# Editing an antibody against a LysM domain protein

The starting design is an antibody Fv, modelled against a largely acidic face of a LysM peptidoglycan-binding domain-containing protein from Mordavella massiliensis.

Target sequence: MIESSQSVQAQDPDTAAGTQKFYKSIEIGSGDTLWDLAESYTEGTDISIQEYVCDLMDINQLENDLIHEGQYLTVVYYR

Starting design: VH: EVQLVESGGGLMRPGGSLKLSCAASGFTFSKFDMSWVRQTPEKRLEWVAYISRNSKLIYYADTEKGRFTISRDNAKNTLYLQLSSLKIEDTAMYYCVRMHSGSTENPYWGQGTSVTVSS VL: DIKMTQSPSSMYASLGERVTFTCKASQDIRNELSWFQQRPGKSPKTLIYRASRLADGVPSRFSGSGSGQDYSLTISSLEYEDMGVYFCLQDKRFPMTFGGGTKLELK

Computed backbone of the complex, before any changes:
Amino acid sequence: MIESSQSVQAQDPDTAAGTQKFYKSIEIGSGDTLWDLAESYTEGTDISIQEYVCDLMDINQLENDLIHEGQYLTVVYYR
Amino acid sequence: EVQLVESGGGLMRPGGSLKLSCAASGFTFSKFDMSWVRQTPEKRLEWVAYISRNSKLIYYADTEKGRFTISRDNAKNTLYLQLSSLKIEDTAMYYCVRMHSGSTENPYWGQGTSVTVSS
Amino acid sequence: DIKMTQSPSSMYASLGERVTFTCKASQDIRNELSWFQQRPGKSPKTLIYRASRLADGVPSRFSGSGSGQDYSLTISSLEYEDMGVYFCLQDKRFPMTFGGGTKLELK
């Protein structure tokens, strides 16, 4: 699995009330799925896995939940 | 006030088709994922189908085996379920369900519409 | 598929008693758990979502707790209107699955 991340971390001001929301671009590795990413990035948050999958699909303009090795995705994470 | 009102149920013979509708009001329909859930005569609850708010993510229970189609029209605030190749075991009360959103928007169940399949 | 187990299948309790329902998932569901009440002849009503969040208009005597695979719904002081069947639902993974329900009856 080859993963390369170009982190330009930006805080979304619309979520500043108690939870900080950040964005970054990651390169999809072999065997990665949106569902696995969602499980990882929502751990410890109030965001459901299904909700997160839909959010990623909107952000990345995906037509289905399939992703491929070498594809770049903008993902959301919370701190 | 959140309201979900199902319609289109009825008495059918095996092999028939029905289209169920669910009219939504009292909330921004286009912001919520939706599901159909049915309750059998034995009172078991069974999830049937799910559609995301943008219609791009759709899942069905394995028991449907390609016989049902979920859809939504966000401009009309309406959720649909097309039932085809109906079987006696499809007899149930069919509920439209708004899925939760974030940590502040709880799920809601509709009133239900009855589907009876008998020969 | 994630199996949801509710036990017991029925309970008897007196007015004013503290009542606890349990729901066990066959794998970790990360608090993606809702509790519903169904009165006879009525559609289900949401009580709790996200394991512990109280739904709009639900009395504060209802509370949810748990994590991982083990979840509970508690009524702190039973009232007559609380009679019915209580179901849990996991919506972490498809297919979404319900428990078999626990019926609550007055002594």
């Amino acid at each position: 699995m080859i993963e390369s991340s170009q982190s330009v971390q930006a805080q979304d001001p619309d979520t500043a009330a108690g939870t900080q929301k950040f964005y970054k671009s990651i390169e999809i590795g072999s065997g990665d799925t949106l569902w696995d990413l969602a499980e990882s990035y929502t751990e410890g948050t109030d965001i459901s896995i299904q909700e997160y999958v839909c959010d990623l699909m909107d952000i990345n303009q995906l037509e289905n939940d399939l992703i491929h090795e070498g594809q770049y995705l903008t993902v959301v994470y919370y701190r | 006030e959140v309201q979900l009102v199902e319609s289109g149920g009825g008495l059918m013979r095996p092999g028939g088709s029905l289209k169920l509708s669910c009219a939504a009001s009292g909330f921004t329909f286009s912001k919520f994922d939706m599901s159909w859930v049915r309750q059998t005569p034995e009172k078991r609850l069974e999830w049937v189908a799910y559609i995301s708010r943008n219609s791009k993510l759709i899942y069905y229970a394995d028991t449907e085996k390609g016989r049902f189609t979920i859809s939504r029209d966000n401009a009309k605030n309406t959720l649909y379920l097309q039932l085809s190749s109906l079987k006696i075991e499809d007899t149930a009360m069919y509920y439209c369900v708004r899925m939760h959103s974030g940590s502040t928007e709880n799920p809601y169940w509709g009133q239900g519409t009855s589907v009876t399949v008998s020969s | 598929d994630i199996k949801m187990t509710q036990s017991p299948s029925s309970m008897y309790a007196s007015l004013g008693e503290r009542v606890t329902f349990t729901c066990k998932a066959s794998q970790d569901i990360r608090n993606e758990l809702s509790w519903f009440q169904q009165r006879p002849g009525k559609s289900p009503k949401t009580l709790i979502y996200r394991a512990s969040r109280l739904a709009d208009g639900v009395p504060s005597r209802f509370s949810g707790s748990g994590s991982g695979q083990d979840y509970s719904l508690t009524i702190s002081s039973l009232e007559y209107e609380d009679m019915g069947v209580y179901f849990c639902l996991q919506d972490k993974r498809f297919p979404m699955t319900f428990g078999g329900g626990t019926k609550l009856e007055l002594k």

Numbering runs sequentially along each chain. All structures and binding effects here come from a structure prediction model, with no laboratory test behind them.

In CDR-H2, heavy-chain R53 forms salt bridges with the target's helical D55 and D58, and heavy-chain K56 forms one with E63 in a target loop. Heavy-chain L57 and Y59 rest against target W35, while CDR-H3 reaches target D46 and E51. In CDR-L3, light-chain K92 and R93 pair with target E39, and light-chain F94 lies against target W35 and Q50.

Each design is built on the baseline, the best design so far, and compared with it.

## Heavy-chain Y59->H and T104->F, light-chain K92->W

With these edits, the binder is predicted to hold the target about as tightly as before. Heavy-chain H59 loses the tyrosine's hydrogen bonds to target W35 and D65, and position 104 in CDR-H3 has no lasting contact either way. Light-chain W92 gives up a salt bridge but packs on target E39 and I49, and its backbone hydrogen-bonds to target Q50. Gains and losses may cancel, and the baseline stays.

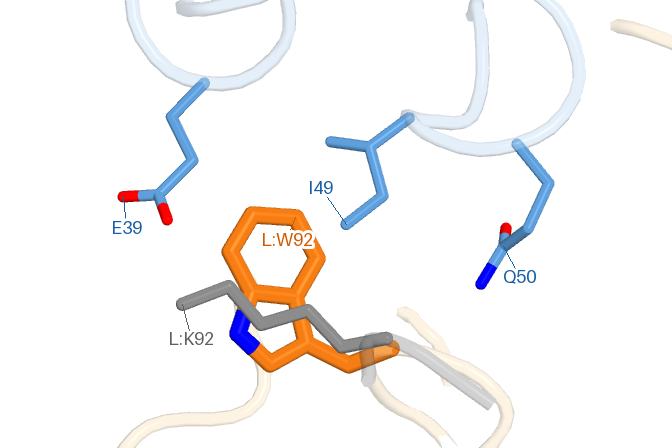
Light-chain K92->W near target E39, I49 and Q50, with the old side chain gray, the new one orange and target residues blue. Dashes in these pictures mark polar contacts in a single prediction; the description keeps to bonds found in a majority of the models.

## Heavy-chain Y59->G, S101->V and G102->K

Here is the call for this trio: predicted binding is down. The model cannot place the binder reliably, so the new contacts are unknown. Glycine removes the ring that meets target W35 and D65, and lysine may crowd the spot where the heavy-chain G102 backbone bonds to target E51. None is kept.

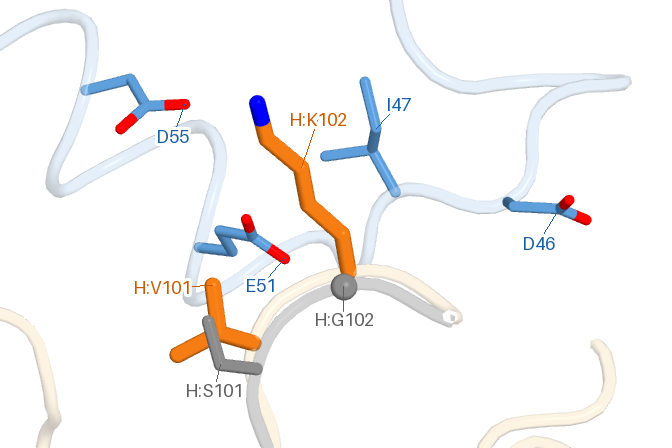
Heavy-chain G102->K and S101->V near target D46, I47, E51 and D55.

## Heavy-chain R53->I and L57->M

Relative to the baseline, this pair makes the predicted interaction far weaker, and no convincing pose emerges. Isoleucine cannot replace the arginine's salt bridges to target D55 and D58, a plausible cause. Methionine may also fit less neatly than leucine against target W35 and V53. Both are dropped.

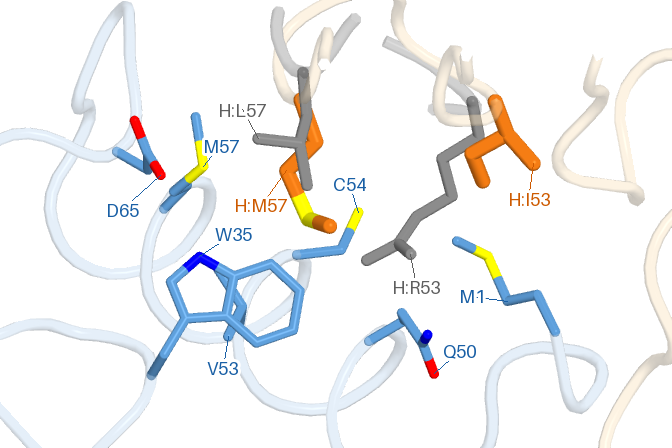
Heavy-chain L57->M and R53->I near target W35, V53, C54 and M57.

## Heavy-chain D33->H and N106->P, light-chain K92->W

Owing to these edits, the modelled complex strengthens. In CDR-H1, heavy-chain H33 packs on target C54, which the aspartate only grazed, and removes a negative charge near an acidic surface. Light-chain W92 again lays its broad ring against target E39 and I49. Heavy-chain position 106 stays off the target, though proline could stiffen CDR-H3. The credit cannot be divided, and all three edits enter the baseline.

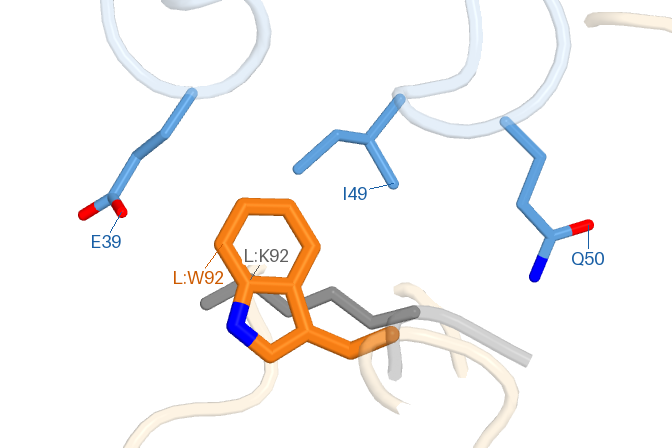
Light-chain K92->W beside target E39, I49 and Q50.

## Heavy-chain R53->Y, S101->K and T104->K

With these edits, the binder is expected to grip less tightly. Heavy-chain Y53 still packs on target C54, but offers target D55 and D58 hydrogen bonds in place of salt bridges. Heavy-chain K101 gains a salt bridge to target E51, K104 finds no partner, and K56 switches from target E63 to D58. Added charge in CDR-H3 seemingly cannot make up for the arginine, and the baseline stands.

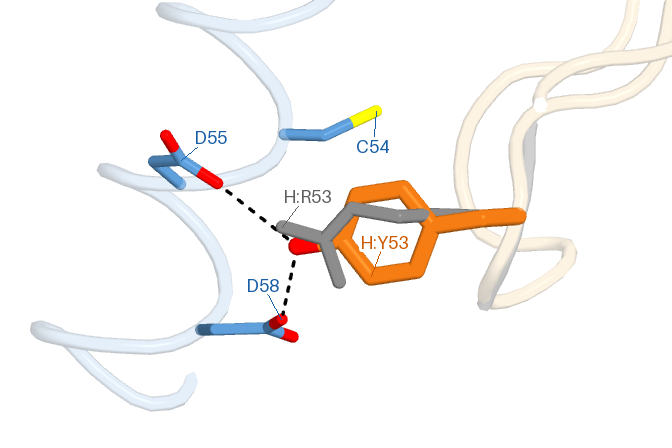
Heavy-chain R53->Y facing target C54, D55 and D58.

## Heavy-chain R53->K and S101->R

The call for this pair: computed binding is sharply down. Heavy-chain K53 bridges to target E51 and D55 but misses D58, while heavy-chain R101, like the serine before it, makes no firm contact. Heavy-chain K56 also loses its salt bridge to target E63. Arginine's wide, branched tip may span these acids better than lysine's single amine. Neither edit is kept.

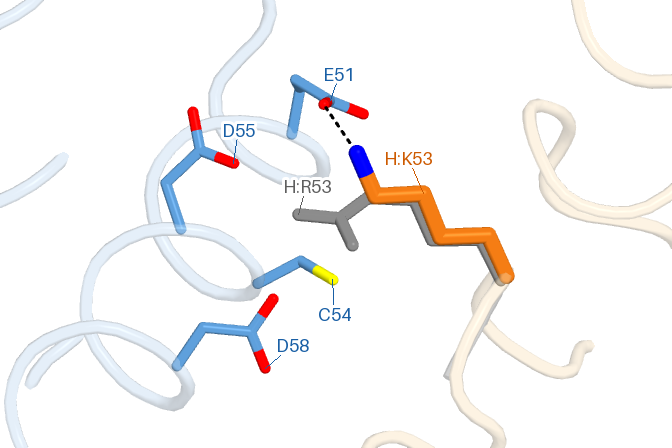
Heavy-chain R53->K among target E51, C54, D55 and D58.

## Heavy-chain H100->Q and S101->R, light-chain W92->Y

Against the baseline, these edits make the predicted interaction much weaker. Heavy-chain Q100 loses a faint touch on target S48, and R101 gains a salt bridge to target D14. Light-chain Y92 hydrogen-bonds to target E39 and still packs on I49. Elsewhere, heavy-chain contacts with target D46, Q50 and V53 slip as others form. The contacts do not clearly explain so large a drop, and the design is set aside.

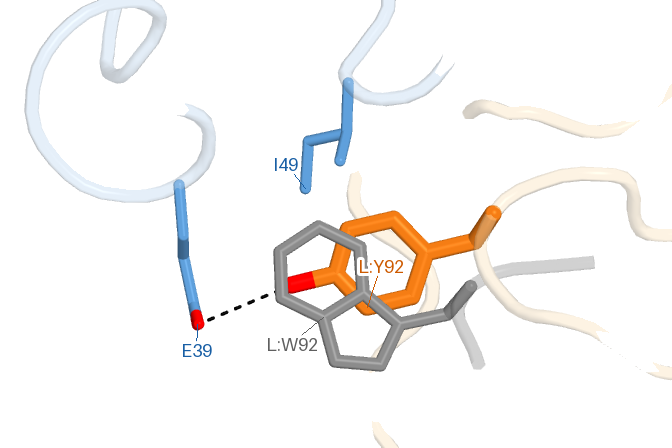
Light-chain W92->Y beside target E39 and I49.

## Heavy-chain K56->A, light-chain D91->N and W92->Y

Owing to this set, the modelled complex weakens greatly, and its arrangement becomes uncertain. Alanine is too short to inherit the lysine's packing on target M57, hydrogen bond to the L62 backbone or salt bridge to E63. The light-chain edits may also disturb CDR-L3, where the D91 backbone bonds to target Q50. The baseline is unchanged.

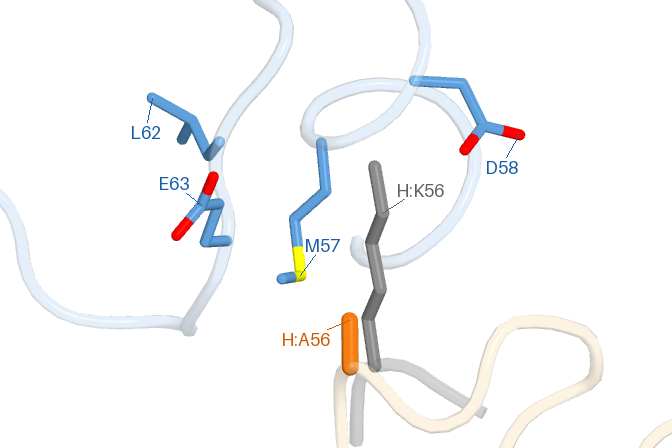
Heavy-chain K56->A near target M57, D58, L62 and E63.

## Heavy-chain S103->N, light-chain R93->L

With this pair, the binder is predicted to bind less tightly. Heavy-chain N103 keeps the serine's hydrogen bond to target D46 and adds packing there. Light-chain L93 loses the salt bridge to target E39 and gains nothing in return, making it the likelier culprit. The pair is not carried forward.

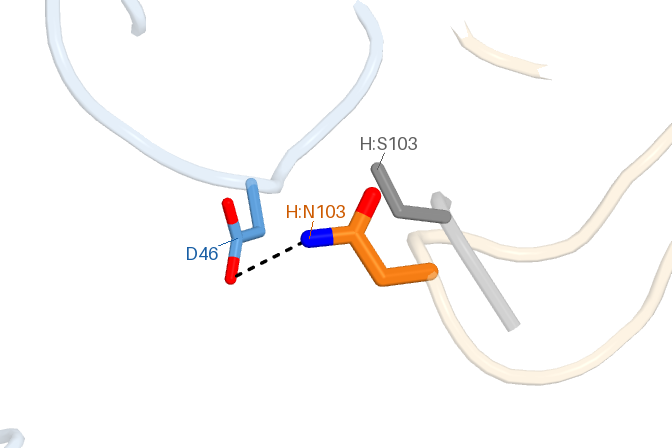
Heavy-chain S103->N next to target D46.

## Heavy-chain Y50->L and S103->H, light-chain R30->P

Here the call is that predicted binding is far down, with no dependable pose. In the baseline, heavy-chain Y50 packs on target Q50 and heavy-chain S103 bonds to target D46. Light-chain R30, in CDR-L1, bonds to the target's E39 backbone and pairs with E43. Proline can do neither and may bend the loop. All three edits are discarded.

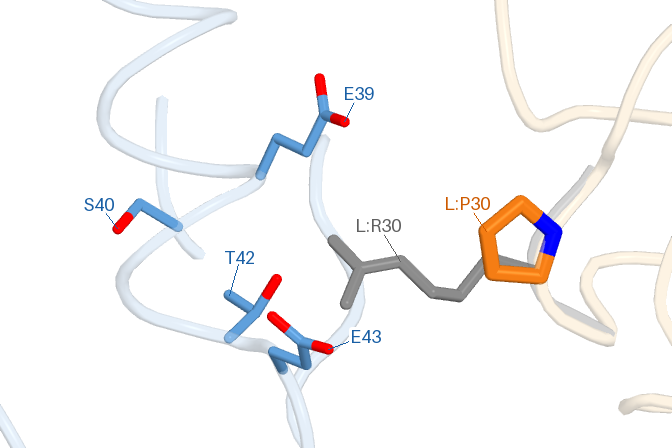
Light-chain R30->P, laid onto the baseline pose, near target E39, S40, T42 and E43.

## Heavy-chain H33->R, S52->M and N54->R

Compared with the baseline, these edits make the computed interaction far weaker. Heavy-chain R33 leaves target C54 for Q50 and E51, and heavy-chain M52 goes from grazing C54 to packing on it and on target M57. Heavy-chain R54 loses the asparagine's hydrogen bond to target D58, while K56 and L57 lose packing on target M57 and V53. The longer side chains may nudge CDR-H2 out of place. None is kept.

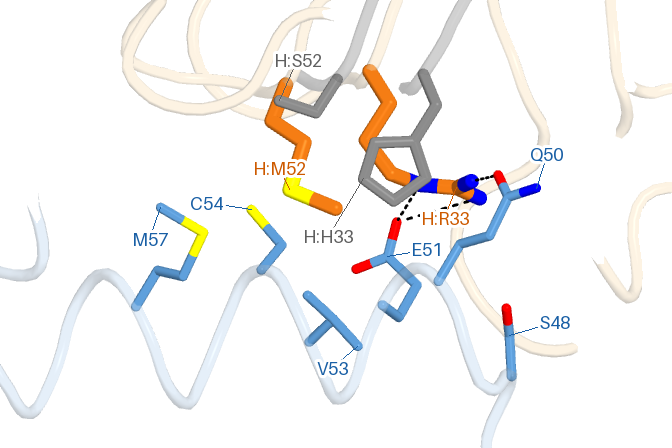
Heavy-chain H33->R and S52->M near target Q50, E51, C54 and M57.

## Heavy-chain R53->E, light-chain R93->K and F94->G

Owing to these edits, the complex is predicted to weaken. Heavy-chain E53 replaces the arginine's salt bridges with a negative charge close to target D58, which should repel it. Light-chain G94 has no ring to pack on target W35 and Q50, although light-chain K93 preserves the salt bridge to target E39. The baseline holds.

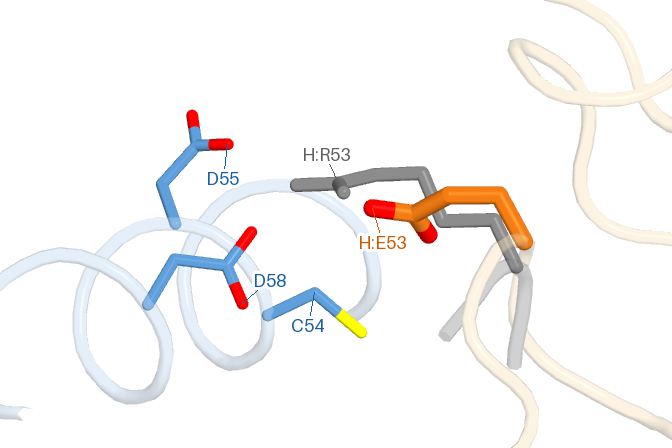
Heavy-chain R53->E facing target C54, D55 and D58.

## Light-chain R30->F, D91->G and R93->I

With this trio, the binder is expected to bind far less tightly, and the model settles on no clear placement. Both arginines that engage target E39 and E43 become nonpolar, probably a poor match for that acidic edge. Glycine may also loosen the CDR-L3 backbone that bonds to target Q50. The edits are dropped.

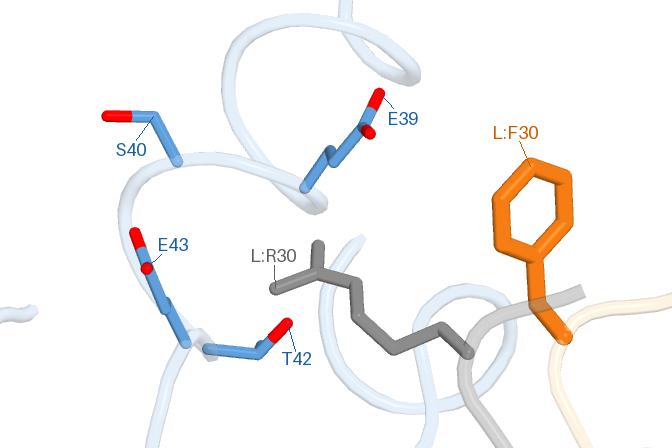
Light-chain R30->F near target E39, S40, T42 and E43.

## Heavy-chain S55->E and S103->N

The call for these two: predicted binding is up. Heavy-chain N103 again adds packing to the hydrogen bond with target D46, this time with light-chain R93 intact. Heavy-chain position 55 has no lasting contact as serine or glutamate, so any effect is probably indirect, though neighbouring N54 now packs on target C54. Both edits join the baseline.

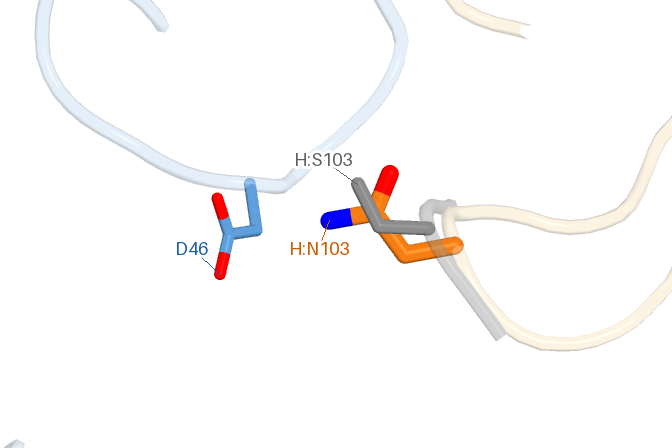
Heavy-chain S103->N alongside target D46.

## Heavy-chain S101->R, N103->S and T104->F

Relative to the baseline, these edits make the modelled interaction stronger. Heavy-chain F104 packs on target D46 and I47, where threonine made no stable contact. The restored heavy-chain S103 keeps the hydrogen bond and packing with D46 and adds a backbone-to-backbone bond. Heavy-chain position 101 remains without a steady partner.

The gain plausibly comes from CDR-H3 fitting this target loop more closely. Context seems to matter, since F104 found no contact earlier and R101 appeared in designs predicted to be much weaker. This becomes the baseline.

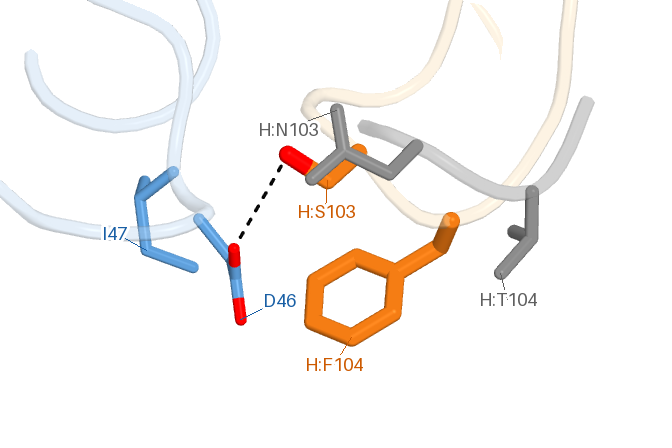
Heavy-chain N103->S and T104->F beside target D46 and I47.

## Heavy-chain H33->G, R53->Y and F104->K

Owing to these edits, the computed complex weakens sharply. Heavy-chain G33 gives up the histidine's contacts with target Q50, E51 and C54, and K104 loses the ring's packing on target D46 and I47. Heavy-chain Y53 offers only hydrogen bonds where arginine now bridges to target E51, D55 and D58. Any of these losses could contribute, and the baseline stays.

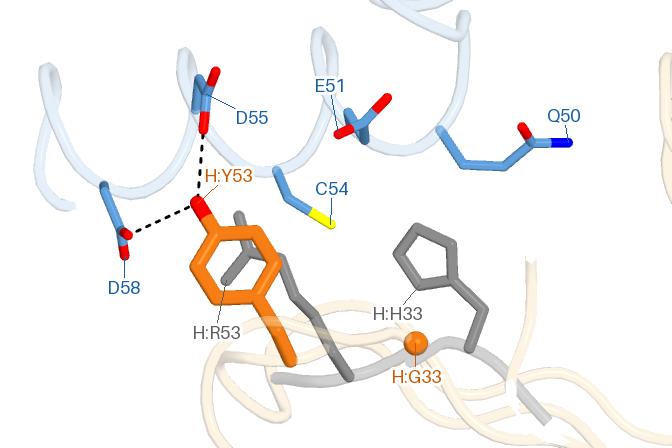
Heavy-chain R53->Y and H33->G near target Q50, E51, C54, D55 and D58.

## Heavy-chain Y50->F and H100->Q

With this pair, the binder is predicted to bind about as tightly. Heavy-chain F50 packs on target Q50 as tyrosine does, suggesting that the hydroxyl is dispensable. Heavy-chain Q100 loses only a glancing touch on target S48, though CDR-H3 sheds some contact with target D46. With no clear gain, the baseline remains.

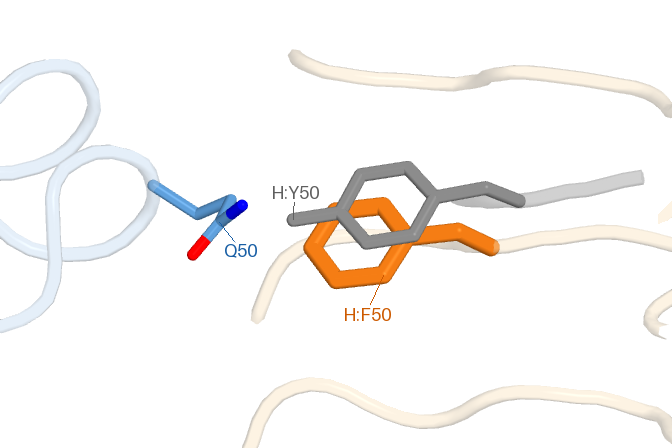
Heavy-chain Y50->F against target Q50.

## Heavy-chain L57->H and S103->K, light-chain F94->K

The call for this set: predicted binding is steeply down, with no trustworthy pose. Polar histidine replaces a leucine nestled among target W35, V53, M57 and D65. Lysines replace the compact serine at target D46 and the ring on target Q50. Positive charge seems a poor substitute for fit, and none of the edits is kept.

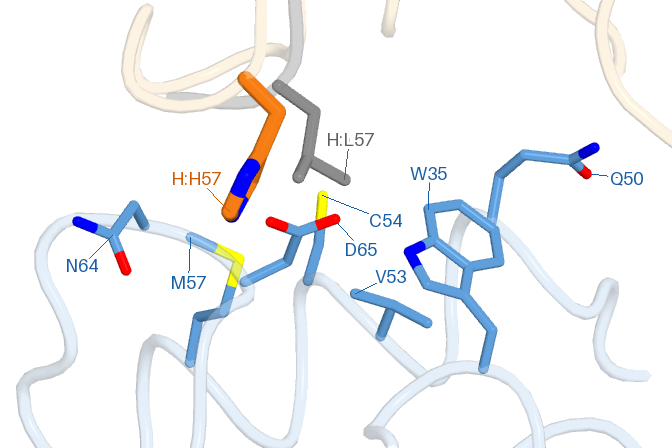
Heavy-chain L57->H, laid onto the baseline pose, near target W35, V53, M57 and D65.

## The best design and what this target wants

The best design carries heavy-chain D33->H, S55->E, S101->R, T104->F and N106->P, plus light-chain K92->W. Its interface is confidently modelled, and it is predicted to bind far better than the start.

Final design: VH: EVQLVESGGGLMRPGGSLKLSCAASGFTFSKFHMSWVRQTPEKRLEWVAYISRNEKLIYYADTEKGRFTISRDNAKNTLYLQLSSLKIEDTAMYYCVRMHRGSFEPPYWGQGTSVTVSS VL: DIKMTQSPSSMYASLGERVTFTCKASQDIRNELSWFQQRPGKSPKTLIYRASRLADGVPSRFSGSGSGQDYSLTISSLEYEDMGVYFCLQDWRFPMTFGGGTKLELK

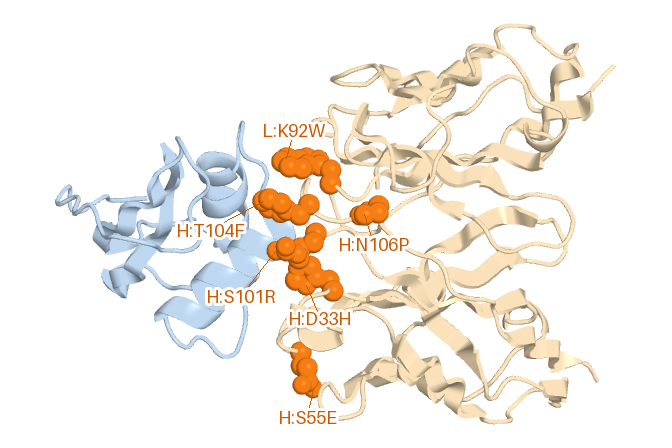
The whole final complex, with the target pale blue, the binder pale orange and side chains that differ from the start as orange spheres.

Edits always came in groups, so the preferences at single positions are inferences. The predictions favor positive charges placed directly at the target's acids: heavy-chain R53 at E51, D55 and D58, heavy-chain K56 at E63, and light-chain R30 and R93 around E39 and E43. Every design replacing heavy-chain R53 is predicted to be weaker, even with lysine there.

Between those charges, they favor close packing. That means heavy-chain H33 at target Q50 and C54, heavy-chain L57 at target W35 and V53, and light-chain W92 at target E39 and I49. Aromatic rings at heavy-chain 50 and light-chain 94 suit target Q50. Small polar side chains at heavy-chain 54 and 103 bond to target D58 and D46, with heavy-chain F104 covering target D46 and I47.

The predictions argue against neutralizing or reversing the paired charges, cutting packing residues down to glycine, crowding CDR-H2 with long side chains, and adding lysines simply because the target is acidic.